# Designing a minibinder against a Rhodobacterales GFA protein

An arginine sits in a loop of the target, offering a positive charge, hydrogen-bond donors and a flat face to lean against. Beside it lie strands bearing hydrophobic side chains and lysines. The target is a putative glutathione-dependent formaldehyde-activating (GFA) protein from Rhodobacterales, possibly a single domain of it, and the binder is an 82-residue minibinder. All structures and binding effects described here come from computational prediction, not from experiment.

Target sequence: MERTGHCLCEATHYTVTTDAKFGIRCYCGDCRRLSGAGSVAQFAFPAATVTIEGPLKHHFGTADSGNALNFGFCGDCGSPIMKTTTRAEGLIFIYAGSMENTDGLPPLRPVFEEQRPPWDVPLAT

Starting binder: GLADLSPEELAILFMIVYIEGPDKEVEEFMDKFSTRRLEAALEALEENFDGSSYIEETKKMVRKVLRQQKKTGSSGKNGLYD

Backbone model:
Amino acid sequence: MERTGHCLCEATHYTVTTDAKFGIRCYCGDCRRLSGAGSVAQFAFPAATVTIEGPLKHHFGTADSGNALNFGFCGDCGSPIMKTTTRAEGLIFIYAGSMENTDGLPPLRPVFEEQRPPWDVPLAT
Amino acid sequence: GLADLSPEELAILFMIVYIEGPDKEVEEFMDKFSTRRLEAALEALEENFDGSSYIEETKKMVRKVLRQQKKTGSSGKNGLYD
């Protein structure tokens, strides 16, 4: 099943040709600052199955583990699109908020949940 | 909850925490699980092996924690998950 997504201004867009390997909800400070939210939902796909077109700018950082991070966002509107990490070569993380169809994606596993800000209360189940 | 995860689900969780976290914190997290559950997750990682480096590194870390648990006789220090 092919999935698509795009940034707010639609100039940056992508296709994904496989199912996600797994999903995370990250509460770390970097993800919060990147998004402006209390946490960021992301799905990991084999990088070879994702084609991104349009303006994509990158910010490079370093994770707490010491590995290199590459954050990609729309060069026109700034919407977060993707992340890669040297700890998971061959994977690309797609920010879920940019995806058009999210049916059938795997459950999200929280990471760095101890860094959740007090104003970001988990939804009731 | 974490106690209800299948071996395959736990294997996926271990891959996630390896990818996202520092080695020390990941090892401490894995150590909360019983030897039996760590062995089952390791078997699941081996059965779903696709040659990716993050899977191999995850397996190495689980094996390291298993060796430490067996050396000390501990099956997860806090008994959180069996």

Each step edits the best design so far and is compared with it.

## Helix 1 and the target's Arg87

The first step, I19R with D23E, is predicted to weaken binding greatly. In the starting binder, Ile19 of helix 1 rests against the target's Phe22 and Ala88, while Asp23 of helix 2 forms a salt bridge with the target's Arg87. The variant cannot be placed reliably, so its contacts are unknown. Putting a charge on a hydrophobic patch may be costly, as may lengthening the acid, but this pair cannot separate the effects.

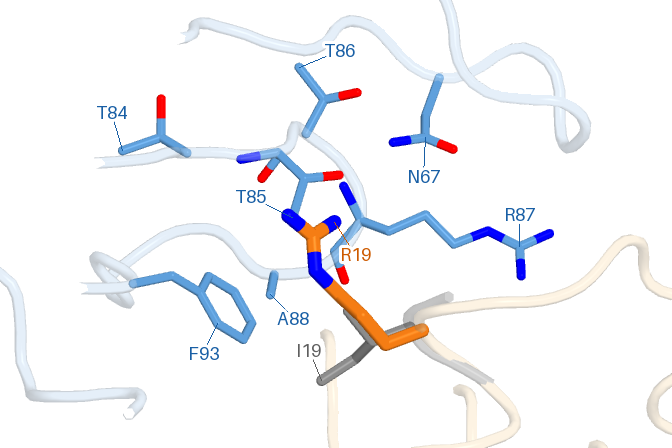
I19R, laid onto the earlier design's pose near the target's Thr85, Arg87, Ala88 and Phe93, with the old side chain gray, the new one orange and target residues blue. Throughout, dashed lines are the polar contacts of just the one model drawn; the text goes by what most predictions agree on, which may be fewer bonds.

Y18N with D50W makes a far poorer predicted binder. The binder's Tyr18 lies against Arg87 and shares a backbone hydrogen bond with it, and its loop residue Asp50 pairs with the target's Lys21. Asparagine lacks the ring and tryptophan lacks the charge. Either loss could explain why no dependable complex emerges.

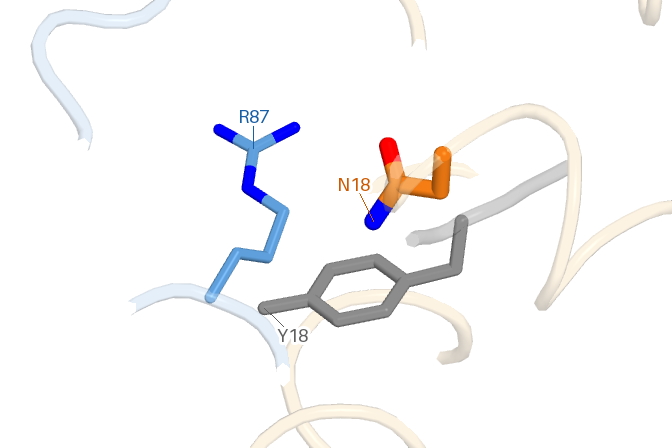
Y18N beside the target's Arg87.

With E9F and Y18L, computed binding goes down sharply. The binder's Glu9, in helix 1, only grazes the target's Arg109, so the more substantial contact at stake is again Tyr18's. Leucine is hydrophobic but has no flat face to offer an arginine. That explanation is tentative, since two residues change and the pose is uncertain.

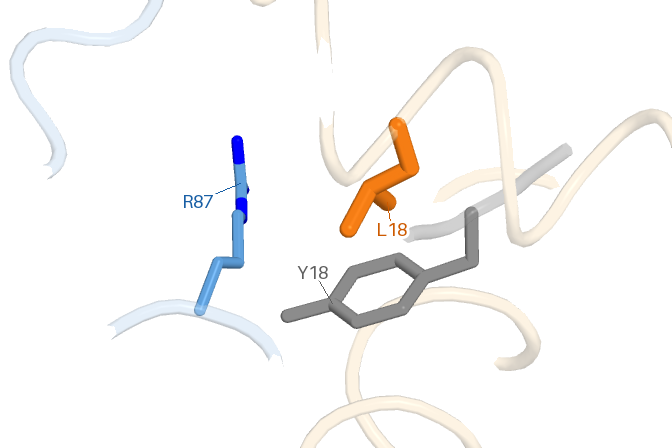
Y18L beside the target's Arg87.

Y18Q alone is predicted to impair binding. Gln18 keeps the backbone hydrogen bond to Arg87 but loses the side-chain packing, and a new contact between the binder's Met15 and the target's Phe22 does not compensate. This isolated edit suggests that the tyrosine side chain itself contributes. The starting design remains the best so far.

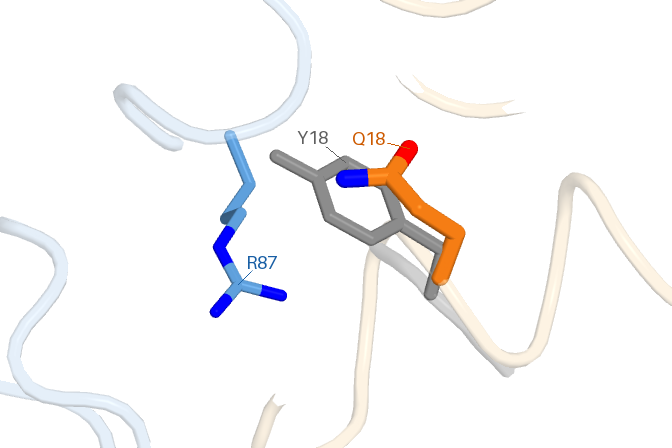
Y18Q beside the target's Arg87.

## Contacts along the target's strands

Predicted binding is reduced by E9L with I16V. Ile16, in the binder's helix 1, reaches the target's Phe22, Ile24 and Arg109. Valine is one carbon smaller and may fill that space less well, while leucine removes the charge of Glu9 near Arg109. With no trustworthy pose, neither can be singled out.

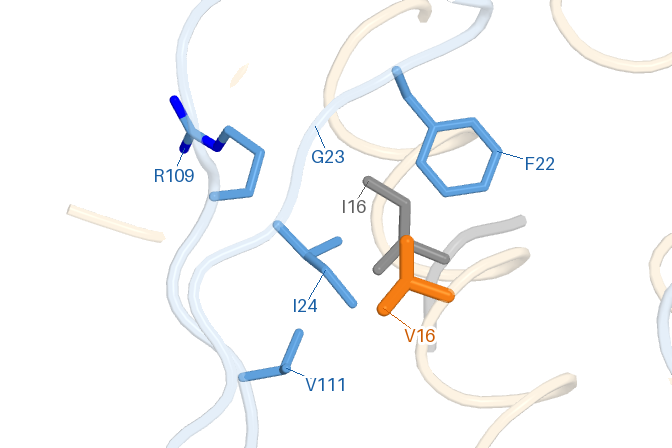
I16V near the target's Phe22, Ile24 and Arg109.

Y54M is predicted to weaken binding severely. Tyr54, on the binder's helix 4, covers the target's Ala88 and Leu91, and with methionine there the model finds no convincing arrangement. Hydrophobicity alone seems insufficient, perhaps because a rigid ring gives support that a flexible chain cannot.

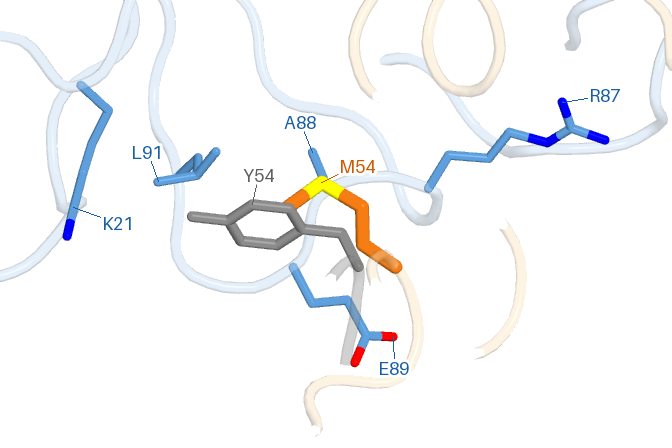
Y54M near the target's Ala88 and Leu91.

E20W gives a better predicted binder. Glu20, at the end of the binder's helix 1, touches the target's Ile24, Val111 and Phe112 and forms a salt bridge with Lys83. Trp20 gives up that bridge and Val111, keeps Ile24 and Phe112, and settles against Lys83, Thr85 and Phe93. The binder's Tyr18 also trades its backbone hydrogen bond to Arg87 for a side-chain one. Covering this largely nonpolar surface is apparently worth more than the charge pair. Trp20 is carried forward.

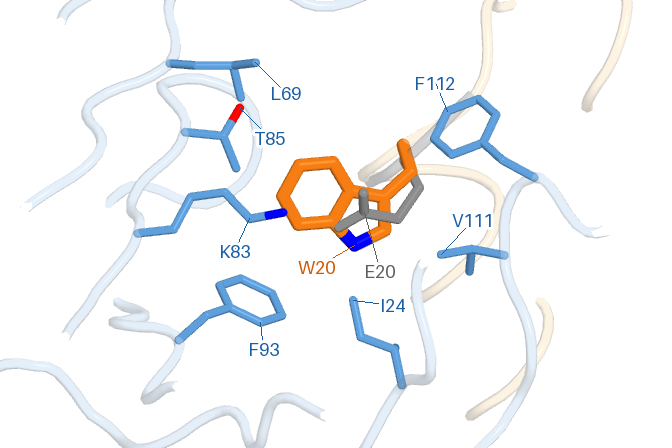
E20W among the target's Ile24, Lys83, Thr85, Phe93, Val111 and Phe112.

## Around the target's Ala88

I19R, now alone on the Trp20 design, sends computed binding steeply down. Ile19 contacts the target's Ala88 in that design, whereas the arginine variant has no reliable placement. This edit therefore suffices for a large loss without D23E. A long, positive side chain probably suits neither the nonpolar patch nor the nearby Arg87.

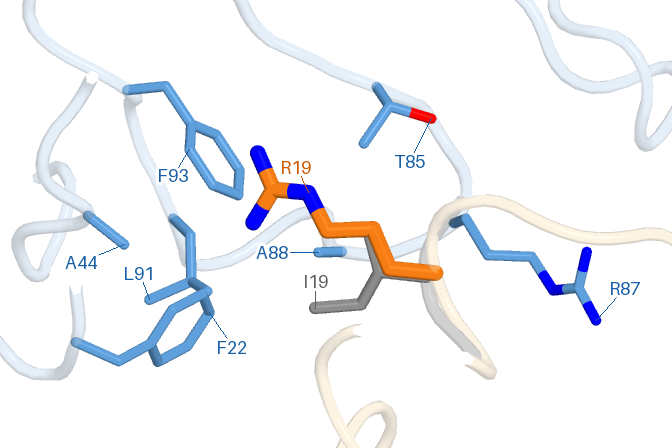
I19R, laid onto the earlier design's pose near the target's Phe22, Arg87, Ala88 and Leu91.

E9L with Y54M is predicted to impair binding heavily, and the complex is again unresolved. The edits replace the binder's marginal contact with Arg109 and its ring over Ala88 and Leu91. Since Y54M caused a large loss by itself earlier, it is the likelier cause, and little can be learned about Leu9.

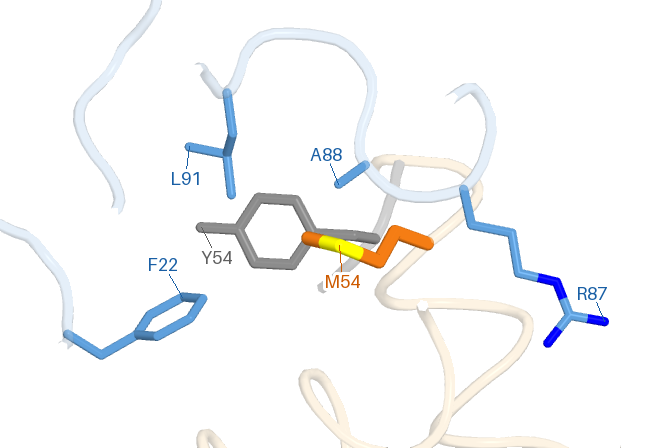
Y54M near the target's Phe22, Arg87, Ala88 and Leu91.

The pair I19Y and P22G yields a much poorer predicted binder. Ile19 sits against the target's Ala88, and the binder's loop residue Pro22 just brushes the target's Asp64 and Ser65. Tyrosine may be too bulky, or glycine may loosen the turn that proline stiffens. No credible pose is available to decide between these, and the Trp20 design stays the best so far.

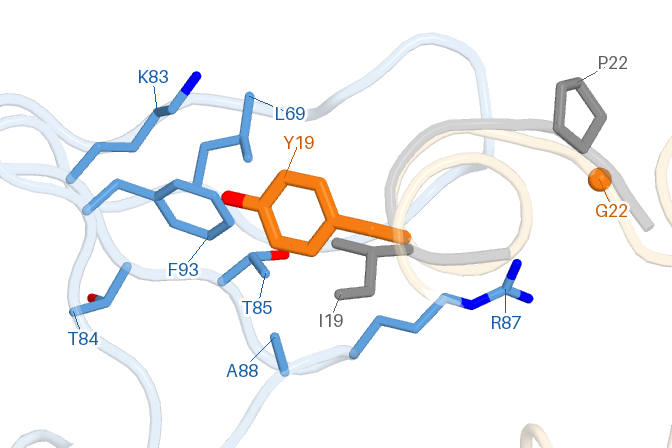
I19Y and P22G, shown with the target's Lys83, Thr85, Arg87, Ala88 and Phe93.

## Helix 1 and the loop that follows it

A11Y with G21Y is predicted to strengthen binding. Binder position 11, in helix 1, has no lasting target contact as either residue. In the loop, Gly21 offers only a backbone hydrogen bond to Arg87. Tyr21 retains it, lies against the target's Val111 and Phe112, and hydrogen-bonds to the backbone of Phe112. Elsewhere, the binder's Leu13 meets Arg109, and Tyr18 regains its backbone bond to Arg87. The contacts point to Tyr21, whose ring and hydroxyl both find partners, although the edits come together. Both are carried forward.

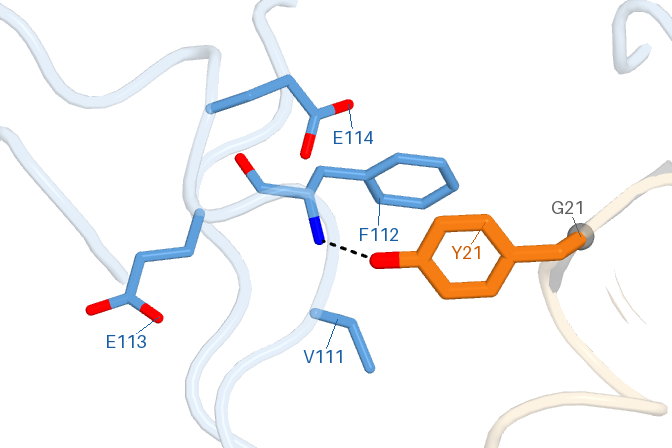
G21Y beside the target's Val111, Phe112, Glu113 and Glu114.

Y18E with I19M greatly reduces predicted binding. Glu18 keeps the backbone bond to Arg87 and replaces tyrosine's packing and side-chain hydrogen bond with a salt bridge. Met19 retains Ile19's contacts with Phe22 and Ala88 and adds Arg87, while Leu13 loses Arg109. These contacts look reasonable and do not readily explain so large a drop. Losing the ring at position 18 fits the earlier steps, but methionine may share the blame.

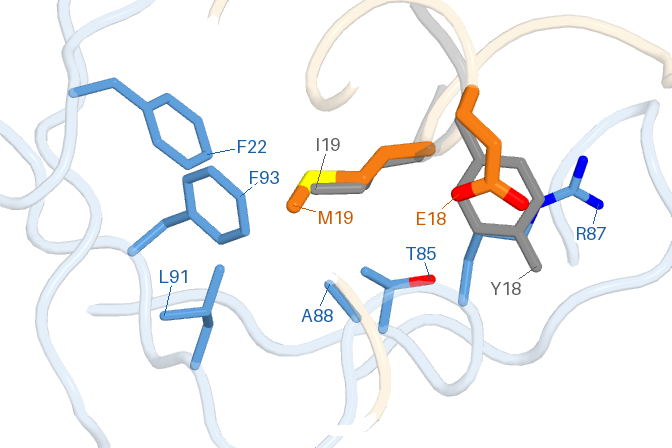
I19M and Y18E near the target's Phe22, Arg87, Ala88 and Leu91.

## The binder's periphery and position 20

Y11A with I55V leaves predicted binding essentially unchanged. Neither binder position, in helices 1 and 4, holds a steady target contact before or after. Because Tyr11 can revert without evident cost, Tyr21 becomes the more likely source of the earlier gain. The best design so far keeps Tyr11 and Ile55.

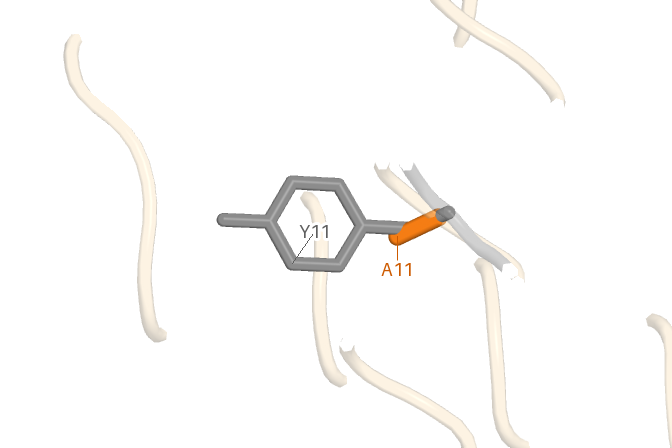
Y11A, with no target residue close enough to draw.

After L80A, computed binding stays about level. This position lies in the binder's C-terminal tail, where neither leucine nor alanine engages the target consistently, so trimming it presumably removes nothing from the interface. The edit is not kept.

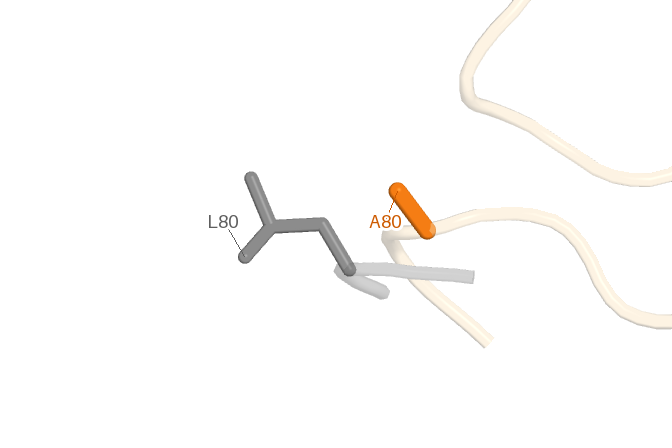
L80A, with no target residue near enough to show.

W20M with Q69H is predicted to improve binding. Met20 keeps the target's Ile24 and Phe112, regains Val111, and gives up tryptophan's contacts with Lys83, Thr85 and Phe93. The binder also loses the Leu13 contact with Arg109 and Tyr18's side-chain hydrogen bond to Arg87. Position 69, in its helix 4, has no steady contact either way. The contacts alone do not explain the gain. Flexible methionine may fit better beside Tyr21, but an indirect effect of His69 cannot be excluded. Both edits are carried forward.

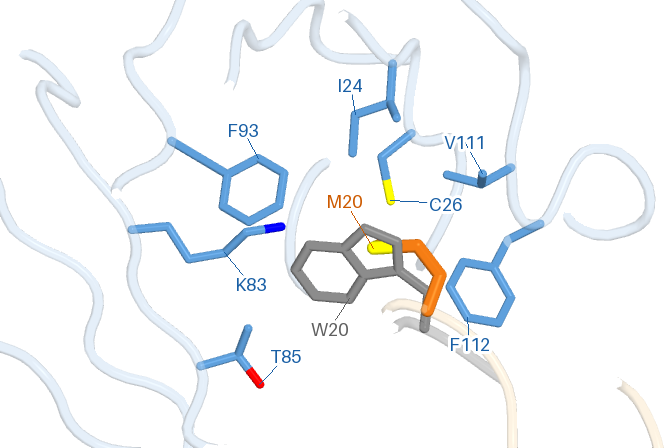
W20M among the target's Ile24, Lys83, Phe93, Val111 and Phe112.

A3S with A40D makes no appreciable difference to predicted binding. These binder positions, in the N-terminal loop and helix 3, have no persistent target contact in either form, which probably explains why added polarity is tolerated. Neither edit is kept.

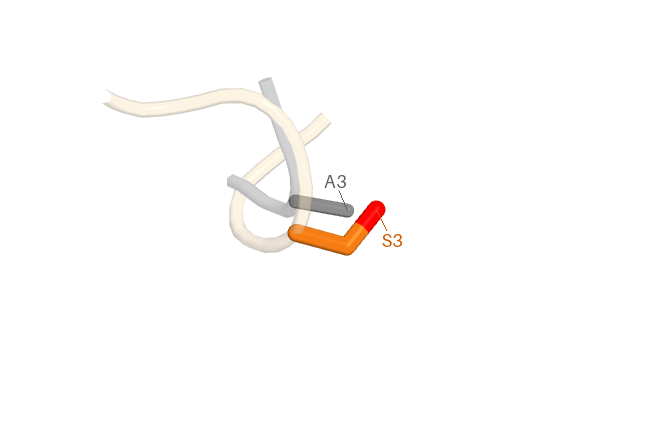
A3S, with no target residue close enough to appear.

## What this target wants

The best design overall carries A11Y, E20M, G21Y and Q69H. It is a far better predicted binder than the start, and its interface is modelled with confidence.

Final binder: GLADLSPEELYILFMIVYIMYPDKEVEEFMDKFSTRRLEAALEALEENFDGSSYIEETKKMVRKVLRQHKKTGSSGKNGLYD

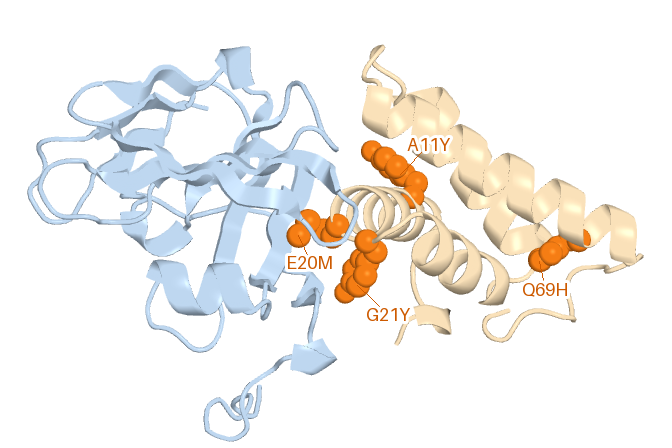
The whole final complex, with the target pale blue, the binder pale orange and side chains that differ from the start as orange spheres.

The predictions favor a hydrophobic helix 1 laid along the target's strands. The binder's Ile12, Met15, Ile16 and Ile19 gather around the target's Phe22, with Ile16 also reaching Ile24 and Arg109. At binder position 20 they favor a nonpolar side chain over glutamate, with methionine covering Ile24, Val111 and Phe112 in the best design. At position 21 they favor tyrosine, which adds both packing and a hydrogen bond to the backbone of Phe112.

The target's Arg87 is held by the binder's Tyr18, Ile19, Asp23 and the backbone of Tyr21. Farther along, the binder's Tyr54 covers Ala88 and Leu91, and Asp50 pairs with Lys21.

The predictions argue against removing the rings at binder positions 18 and 54 or placing arginine at 19. Every replacement of Ile19 comes with reduced predicted binding, though only arginine is tested alone. Ile16, Pro22, Asp23 and Asp50 are prudent to keep, but they are changed only in pairs, so their individual importance is uncertain. Edits confined to positions away from the interface bring no computed gain.